Minibinder variants against a YubB ferredoxin-like domain-containing protein from Bacteroidota

Target sequence: MANWCSNTVVFEGKPEAITQIQQLFQILKEKEEQAEEGQLPDFSDSTNGGYFFNIYWNEGDEGNFQYETKWSPNSEILRSIADRYQVDFVQDYEEMGNGIYGRATYQNGILDDVCLSDEDIEAYDFDEDTDTYHFEGETYESDCEILETLLERKLSLL

Starting binder: SLSPMHKQVKRDLKRRLWMFMKHRGFRVKILPSEKPDVIVAEVTNKKGEKFDYNIRLTQHGDKFSAVLTSSNPNPKATKFILDFLKLFLKPYQ

Computed backbone of the complex, before any changes:
């Protein structure tokens, strides 16, 4: 029973830097496929993990990656990549087995990581009998719209 | 009815599909389904055009398979949903 955290990152910067990051992720993907194990950039500190697994991107969509990490997001690894190539990023992440749902934004050297709290997630209820979610008087077939609404509200308070 | 594992995988699929498609320019709405092993999804592109998809999620012990059908598909959305299913189901092969 693996607790895989889903991550989507968008890097923003000069086209040359985005191309270099694309090449980095191509190398990580190839190494992960060959070794069948998670990867880190050679320049990253491995002390706290944050290995990239199951790296994916759409053809022609440079600087926009999806991947998994074990248990939790790897925002500090992304920060090290961003510092090396002098870019910004936005990372969306989710692991709802442990109630993790959030967004990390790195702009102008500042990492701002906003994650829903247990209290935020308690704003909606799951009805096991109907397999539905109840939030603010409405019924949903999935919790994703609810979680995004809660996150956007939390972000707007900044 | 569905096993606890089947229900959990179905819930995870719904959430991960929504996020996957959002980042590809499609809004997903999960609709009620009369069949417990079928996920009914309405997919909307940036122009507001709506397309429909059914995903039948079948359990084979600890493994899962999925079949995608649609009476009103969008070629790009179909490709993205198929890519998603391949990625999502990889640990259940």
């Amino acid at each position: 029973m693996a607790n895989w955290c889903s991550n989507t990152v968008v890097f923003e910067g000069k086209p040359e830097a985005i191309t270099q990051i694309q090449q980095l992720f191509q190398i990580l993907k190839e190494k992960e496929e060959q070794a069948e194990e998670g990867q880190l950039p050679d320049f990253s500190d491995s002390t706290n993990g944050g290995y990239f697994f199951n790296i994916y991107w759409n053809e022609g969509d440079e600087g926009n990656f999806q991947y998994e990490t074990k248990w939790s997001p790897n925002s500090e690894i992304l920060r090290s990549i961003a510092d090396r190539y002098q870019v910004d990023f936005v990372q969306d992440y989710e692991e709802m087995g442990n109630g993790i749902y959030g967004r990390a934004t790195y702009q102008n050297g500042i990492l701002d990581d906003v994650c829903l709290s247990d209290e935020d997630i308690e704003a909606y209820d799951f009805d096991e009998d109907t397999d539905t979610y109840h939030f603010e008087g409405e019924t949903y077939e999935s919790d994703c719209e609810i979680l995004e609404t809660l996150l956007e509200r939390k972000l707007s308070l900044l | 009815s569905l096993s606890p594992m089947h229900k959990q995988v179905k819930r995870d699929l719904k959430r991960r599909l929504w996020m996957f498609m959002k980042h590809r320019g499609f809004r997903v709405k999960i609709l009620p389904s009369e069949k417990p092993d079928v996920i009914v999804a309405e997919v909307t592109n940036k122009k507001g055009e709506k397309f429909d998809y059914n995903i039948r999620l079948t359990q084979h012990g600890d493994k899962f398979s999925a079949v995608l059908t649609s009476s009103n598909p969008n070629p790009k959305a179909t490709k993205f949903i198929l890519d998603f299913l391949k990625l999502f189901l990889k640990p259940y092969q």

All structures and binding effects here are model predictions, and experiments might show otherwise.

Step 1. With R11K/R16K, the binder is predicted to hold the target less tightly, so the starting design remains the incumbent. Binder Lys11 still touches target Phe126 but lacks arginine's salt bridge to Asp131. Binder Lys16 pairs with target Glu94 and bonds to Ser6, but loses Glu68 and the Trp4 backbone. Lysine probably cannot serve as many partners as arginine's broad guanidinium group.

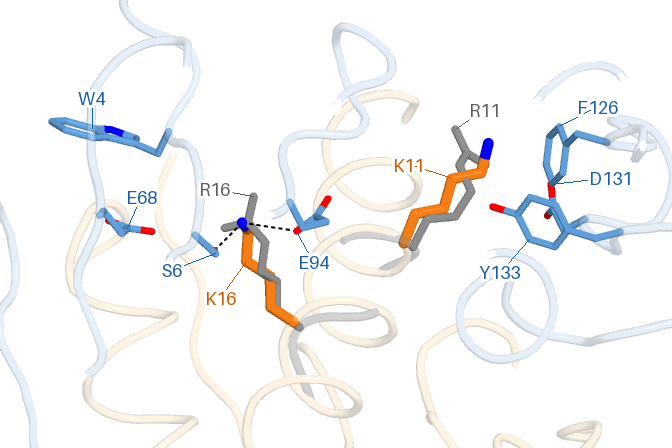
R11K/R16K near target Trp4, Glu68, Glu94 and Asp131, with old side chains gray, new ones orange and target residues blue. Dashes in these pictures mark polar contacts in a single prediction; only those that persist from model to model count as bonds in the text.

Step 2. If K14R/R16E/K90E goes ahead, the incumbent is expected to remain by far the better binder. The variant has no reliable modelled pose, so its contacts are unknown. Charge repulsion is a plausible cause, since glutamate replaces binder Arg16 beside target Glu68 and Glu94, but the edits are not separated.

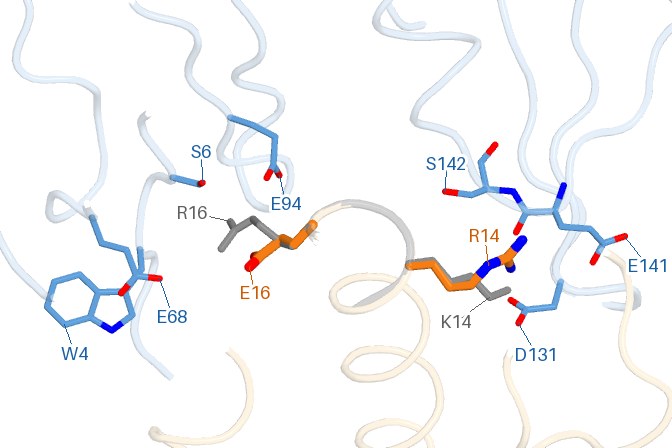
K14R and R16E laid onto the incumbent's pose, near target Glu68, Glu94 and Glu141.

Step 3. Introduced into the incumbent, R15N/F20E/L31K produces a large loss in predicted binding. Binder Asn15 offers hydrogen bonds to target Ser142 and Asp143 in place of arginine's salt bridges to Glu94 and Asp143. Binder Glu20 bonds to target Gln66 but lacks phenylalanine's packing against Tyr56. Either change could matter, while binder position 31 stays peripheral.

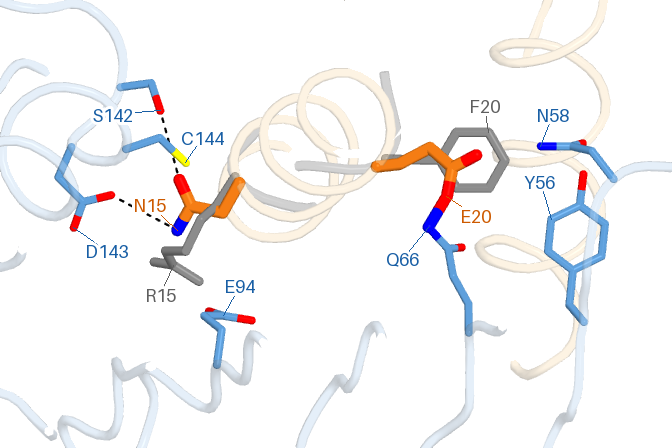
R15N and F20E with target Tyr56, Gln66, Glu94 and Asp143.

Step 4. The I30H/F80Q variant is predicted to bind better and becomes the incumbent. Binder His30 keeps isoleucine's contact with target Ser142 but not Glu141. Binder Gln80 hydrogen-bonds to target Asn58, which phenylalanine only rests against, while binder Arg24 gives up its own bond there. Pairing two amides may help, as may a new salt bridge from binder Arg27 to target Glu148.

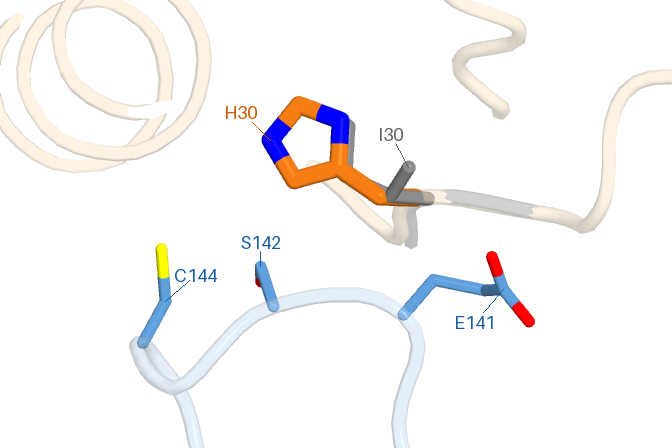
I30H beside target Glu141, Ser142 and Cys144.

Step 5. With R15Y, modelled binding is much weaker. Binder Tyr15 lies against target Glu94, Cys144 and Leu147, but a neutral ring cannot replace arginine's salt bridges to Glu94 and Asp143. Neighbouring binder Arg16 also loses its bonds to target Trp4 and Glu94. This acidic patch seems to need a positive charge.

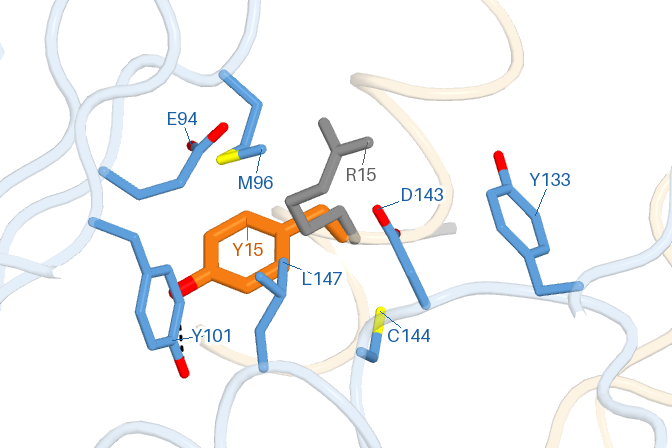
R15Y among target Glu94, Met96, Asp143 and Leu147.

Step 6. Once R24L is made, the incumbent is outperformed in predicted binding, and the edit carries forward. Binder Leu24 keeps the packing against target Tyr56 and Asn58 without arginine's hydrogen bond to Gln66, and binder Met19 shifts from target Tyr101 to Ser6 and Thr8. A compact hydrophobic residue may fill this spot without the cost of burying a charge.

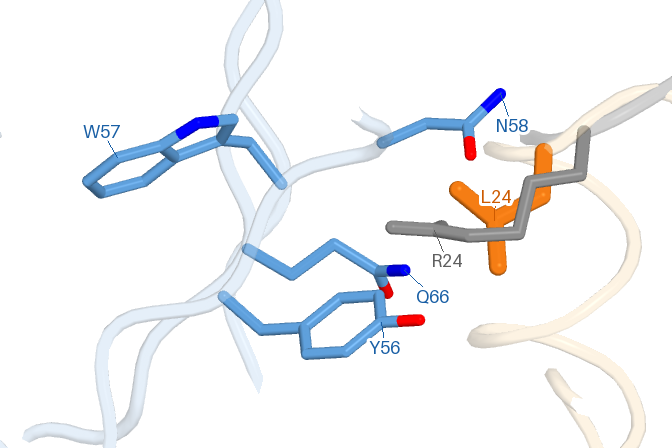
R24L beside target Tyr56, Asn58 and Gln66.

Step 7. Placed in the incumbent, W18N lowers predicted binding. Binder Trp18 spans target Cys144 and Glu148, whereas asparagine reaches only Cys144. The small side chain apparently gives up surface on this target helix without gaining a hydrogen bond in return.

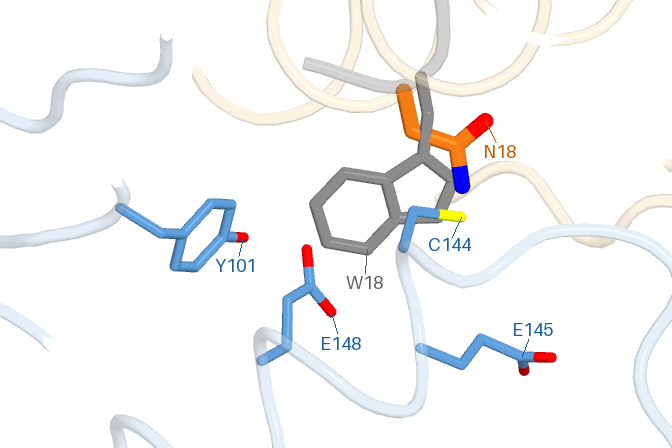
W18N facing target Cys144, Glu145 and Glu148.

Step 8. The R11L/L24M/L31Y variant is dropped, as its computed binding is worse. Binder Leu11 touches target Phe126 and Tyr133 but forfeits the salt bridge to Asp131. Binder Met24 adds contact with target Gln66, and binder Tyr31 stays marginal. The bridge also disappears in step 1, which suggests it matters, though neither step isolates it.

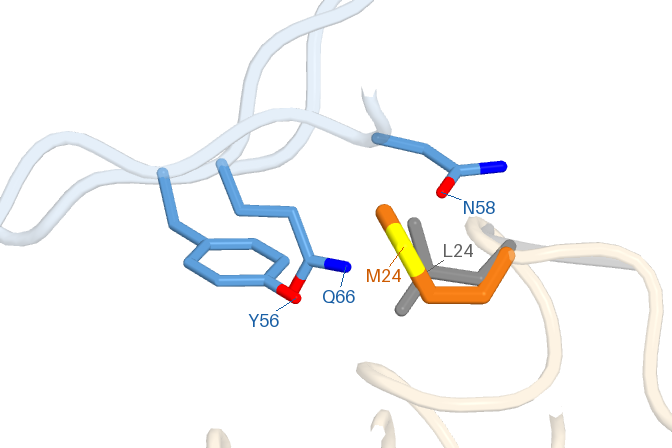
L24M next to target Tyr56, Asn58 and Gln66.

Step 9. With R16L/P32Q/L87Q, the binder is predicted to attach far less tightly. Binder Leu16 cannot reproduce arginine's bonds to target Glu68 and the Trp4 backbone. Binder Gln87 loses leucine's packing against target Asn54 and Tyr56, and binder Asp83 lets go of that tyrosine too. Binder Gln32 still meets target Glu141. The damage is probably shared among the edits.

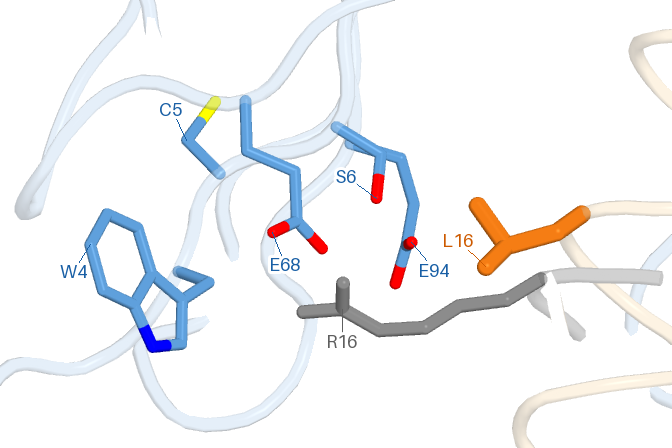
R16L near target Trp4, Ser6, Glu68 and Glu94.

Step 10. If R16K/F20H/L24Y is applied, the incumbent is expected to stay the better binder. Binder His20 and Tyr24 both keep contact with target Tyr56 and hydrogen-bond to Gln66. Binder Lys16, however, only grazes the target, again losing the bonds to its Trp4 and Glu68. The new polar contacts seem not to compensate.

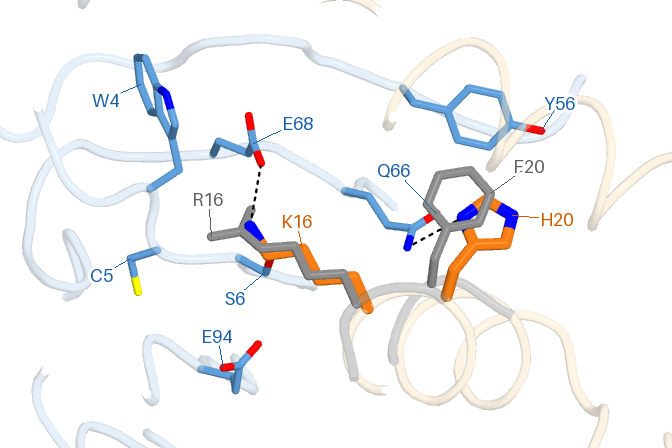
R16K and F20H with target Trp4, Tyr56, Gln66 and Glu68.

Step 11. Added to the incumbent, R15N/F20T/P32N causes a steep fall in computed binding. Binder Asn15 hydrogen-bonds to target Asp143 but makes neither of arginine's salt bridges. Binder Thr20 keeps its backbone bond to target Gln66 without the aromatic packing, and binder Asn32 slips away from target Glu141. As in step 3, small polar groups look like poor substitutes for a charge and a ring.

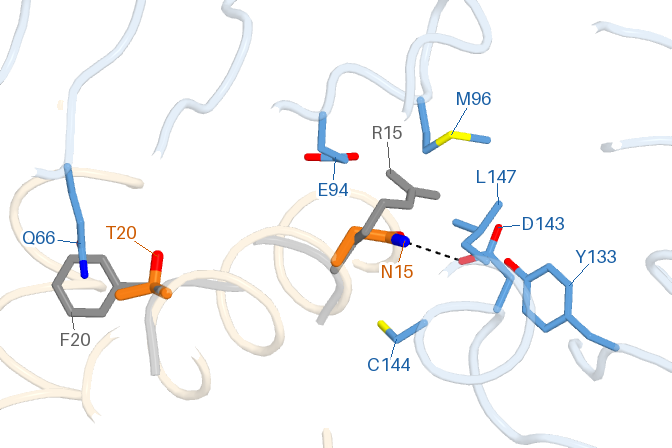
R15N and F20T with target Gln66, Glu94 and Asp143.

Step 12. The K14L/L87S variant is set aside for weaker predicted binding. Binder Leu14 still touches target Ser142 but cannot donate lysine's hydrogen bond to the Glu141 backbone. Binder Ser87 seems too short to cover target Asn54 and Tyr56 as leucine does, and binder Lys90 loses its bond to that asparagine. Either edit could be responsible.

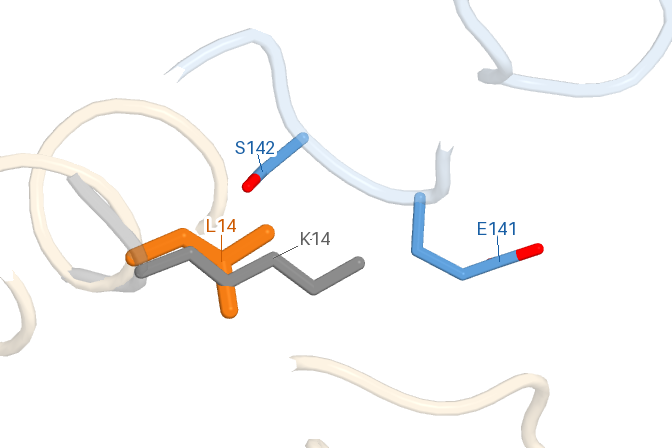
K14L beside target Glu141 and Ser142.

Step 13. With K29Y/D83G/L87F, the binder's modelled grip is far weaker. Binder Gly83 bonds to target Tyr56 through its backbone but lacks aspartate's packing there. Binder Phe87 touches the same residues as leucine, and binder Tyr29 stays peripheral. Glycine might destabilize the binder's second helix, but the contacts alone do not explain so large a drop.

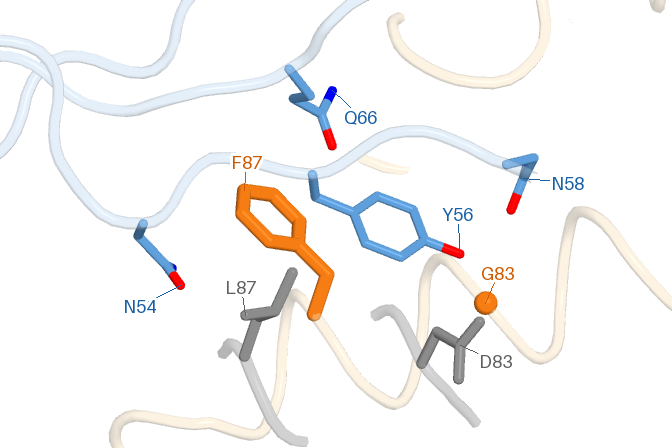
D83G and L87F near target Asn54, Tyr56 and Asn58.

Step 14. If R15Y goes into the present incumbent, the unedited design is predicted to bind far better. This time binder Tyr15 hydrogen-bonds to target Asp143 and rests on Glu94 and Met96, yet both salt bridges are again absent. A neutral donor apparently cannot stand in for the charge.

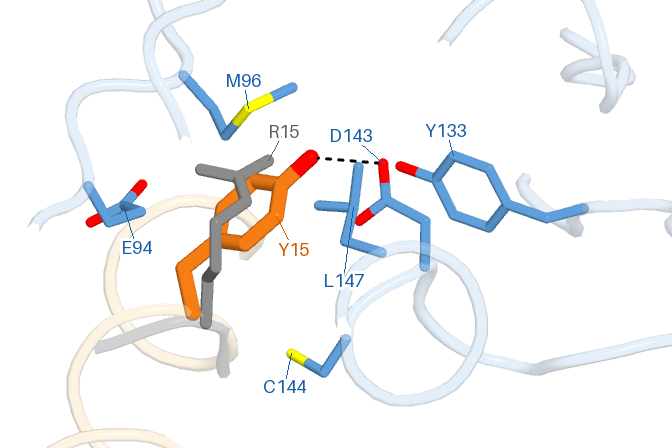
R15Y with target Glu94, Met96 and Asp143.

Step 15. Introduced into the incumbent, L31K leaves predicted binding about the same and is not kept. Leucine and lysine alike only brush target Glu141 from a binder loop. This suggests that the loss in step 3 comes from the other two edits.

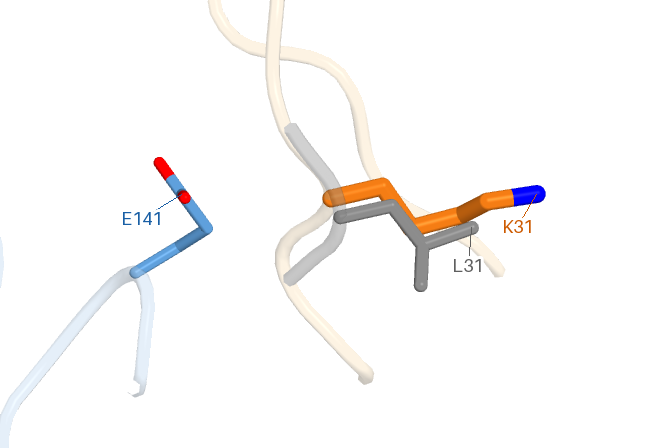
L31K near target Glu141.

Step 16. The P32L variant is rejected, with much poorer computed binding. Binder Leu32 touches target Glu141 as proline does, so the local contact explains little. Farther off, binder His23, Leu24 and Arg27 lose interactions with target Phe65, Tyr56 and Glu148, respectively. Proline's rigidity may hold the loop in a shape that seats the whole binder.

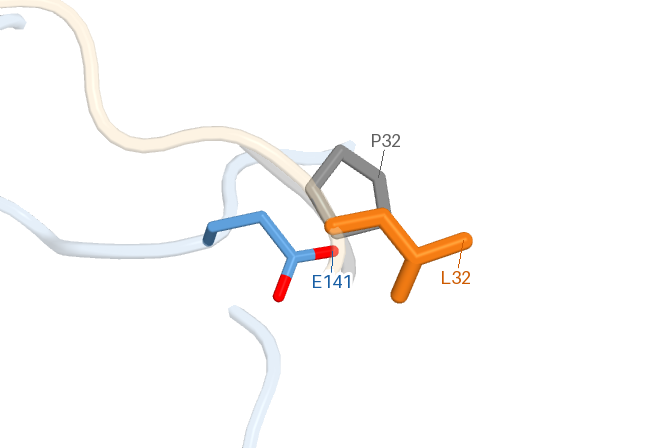
P32L beside target Glu141.

Step 17. With W18Q/M19I/H30I, the binder is predicted to bind more tightly and becomes the incumbent. Binder Gln18 keeps contact with target Cys144 and adds hydrogen bonds to Ser142 and Glu145, perhaps reaching where the shorter asparagine cannot. Binder Ile19 narrows methionine's broad footprint to target Glu94, and the binder's restored Ile30 meets target Glu141. Binder Lys10 also gains a salt bridge to target Asp131. No single edit can take the credit.

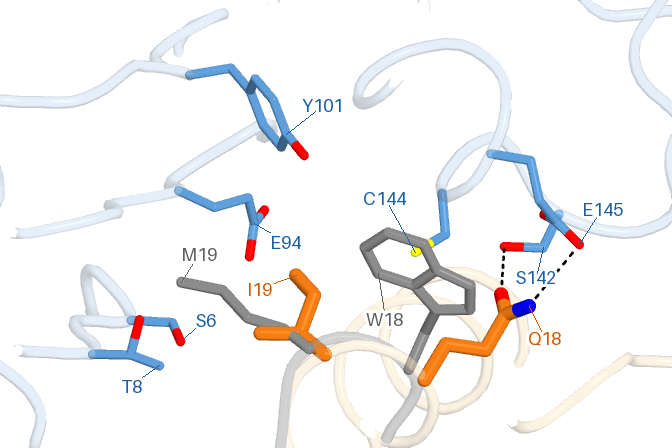
W18Q and M19I with target Glu94, Ser142, Cys144 and Glu145.

Step 18. If Q18L goes ahead, the incumbent is expected to remain the stronger binder. Binder Leu18 retains contact with target Cys144 but cannot hydrogen-bond to Ser142 or Glu145, and binder Lys10 loses its salt bridge. Since leucine is similar in size, glutamine's amide is probably what counts.

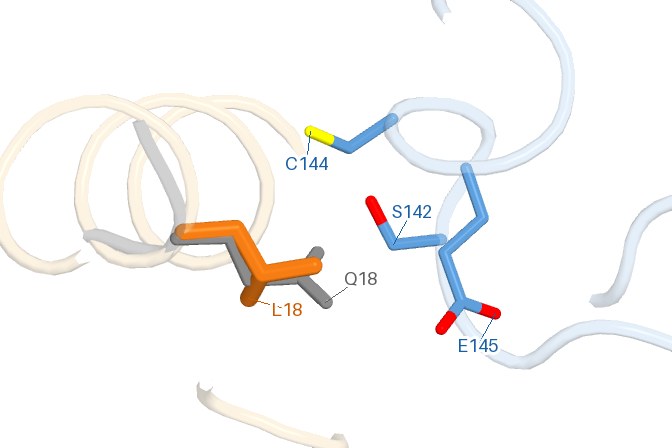
Q18L facing target Ser142, Cys144 and Glu145.

The best design overall comes from step 17. It differs from the start by W18Q/M19I/R24L/F80Q and is predicted to bind far better, with a confidently modelled interface.

Final binder: SLSPMHKQVKRDLKRRLQIFMKHLGFRVKILPSEKPDVIVAEVTNKKGEKFDYNIRLTQHGDKFSAVLTSSNPNPKATKQILDFLKLFLKPYQ

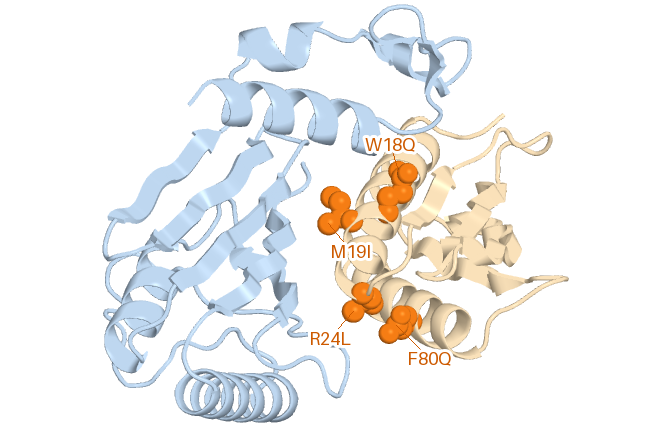
The whole final complex, with the target pale blue, the binder pale orange and side chains that differ from the start as orange spheres.

The predictions favor a binder whose first helix presents arginines to the target's acidic residues. Binder Arg15, bridging target Glu94 and Asp143, has the clearest support. Grouped edits also point to binder Arg16 at target Glu68 and Glu94, binder Arg11 at target Asp131, and binder Lys14 at the target's Glu141 backbone. At binder position 18, glutamine suits target Ser142 and Glu145, apparently through both reach and polarity.

Around target Tyr56, the favored binder packs Phe20, Leu24 and Leu87, with hydrogen bonds from its Asp83 and Gln80 to target Tyr56 and Asn58, though only the leucine at binder position 24 is tested alone. In the binder's loop, Pro32 is worth keeping, while position 31 tolerates lysine. The predictions count against neutral or acidic replacements for the central arginines and, less directly, against lysine in their place or smaller side chains around target Tyr56.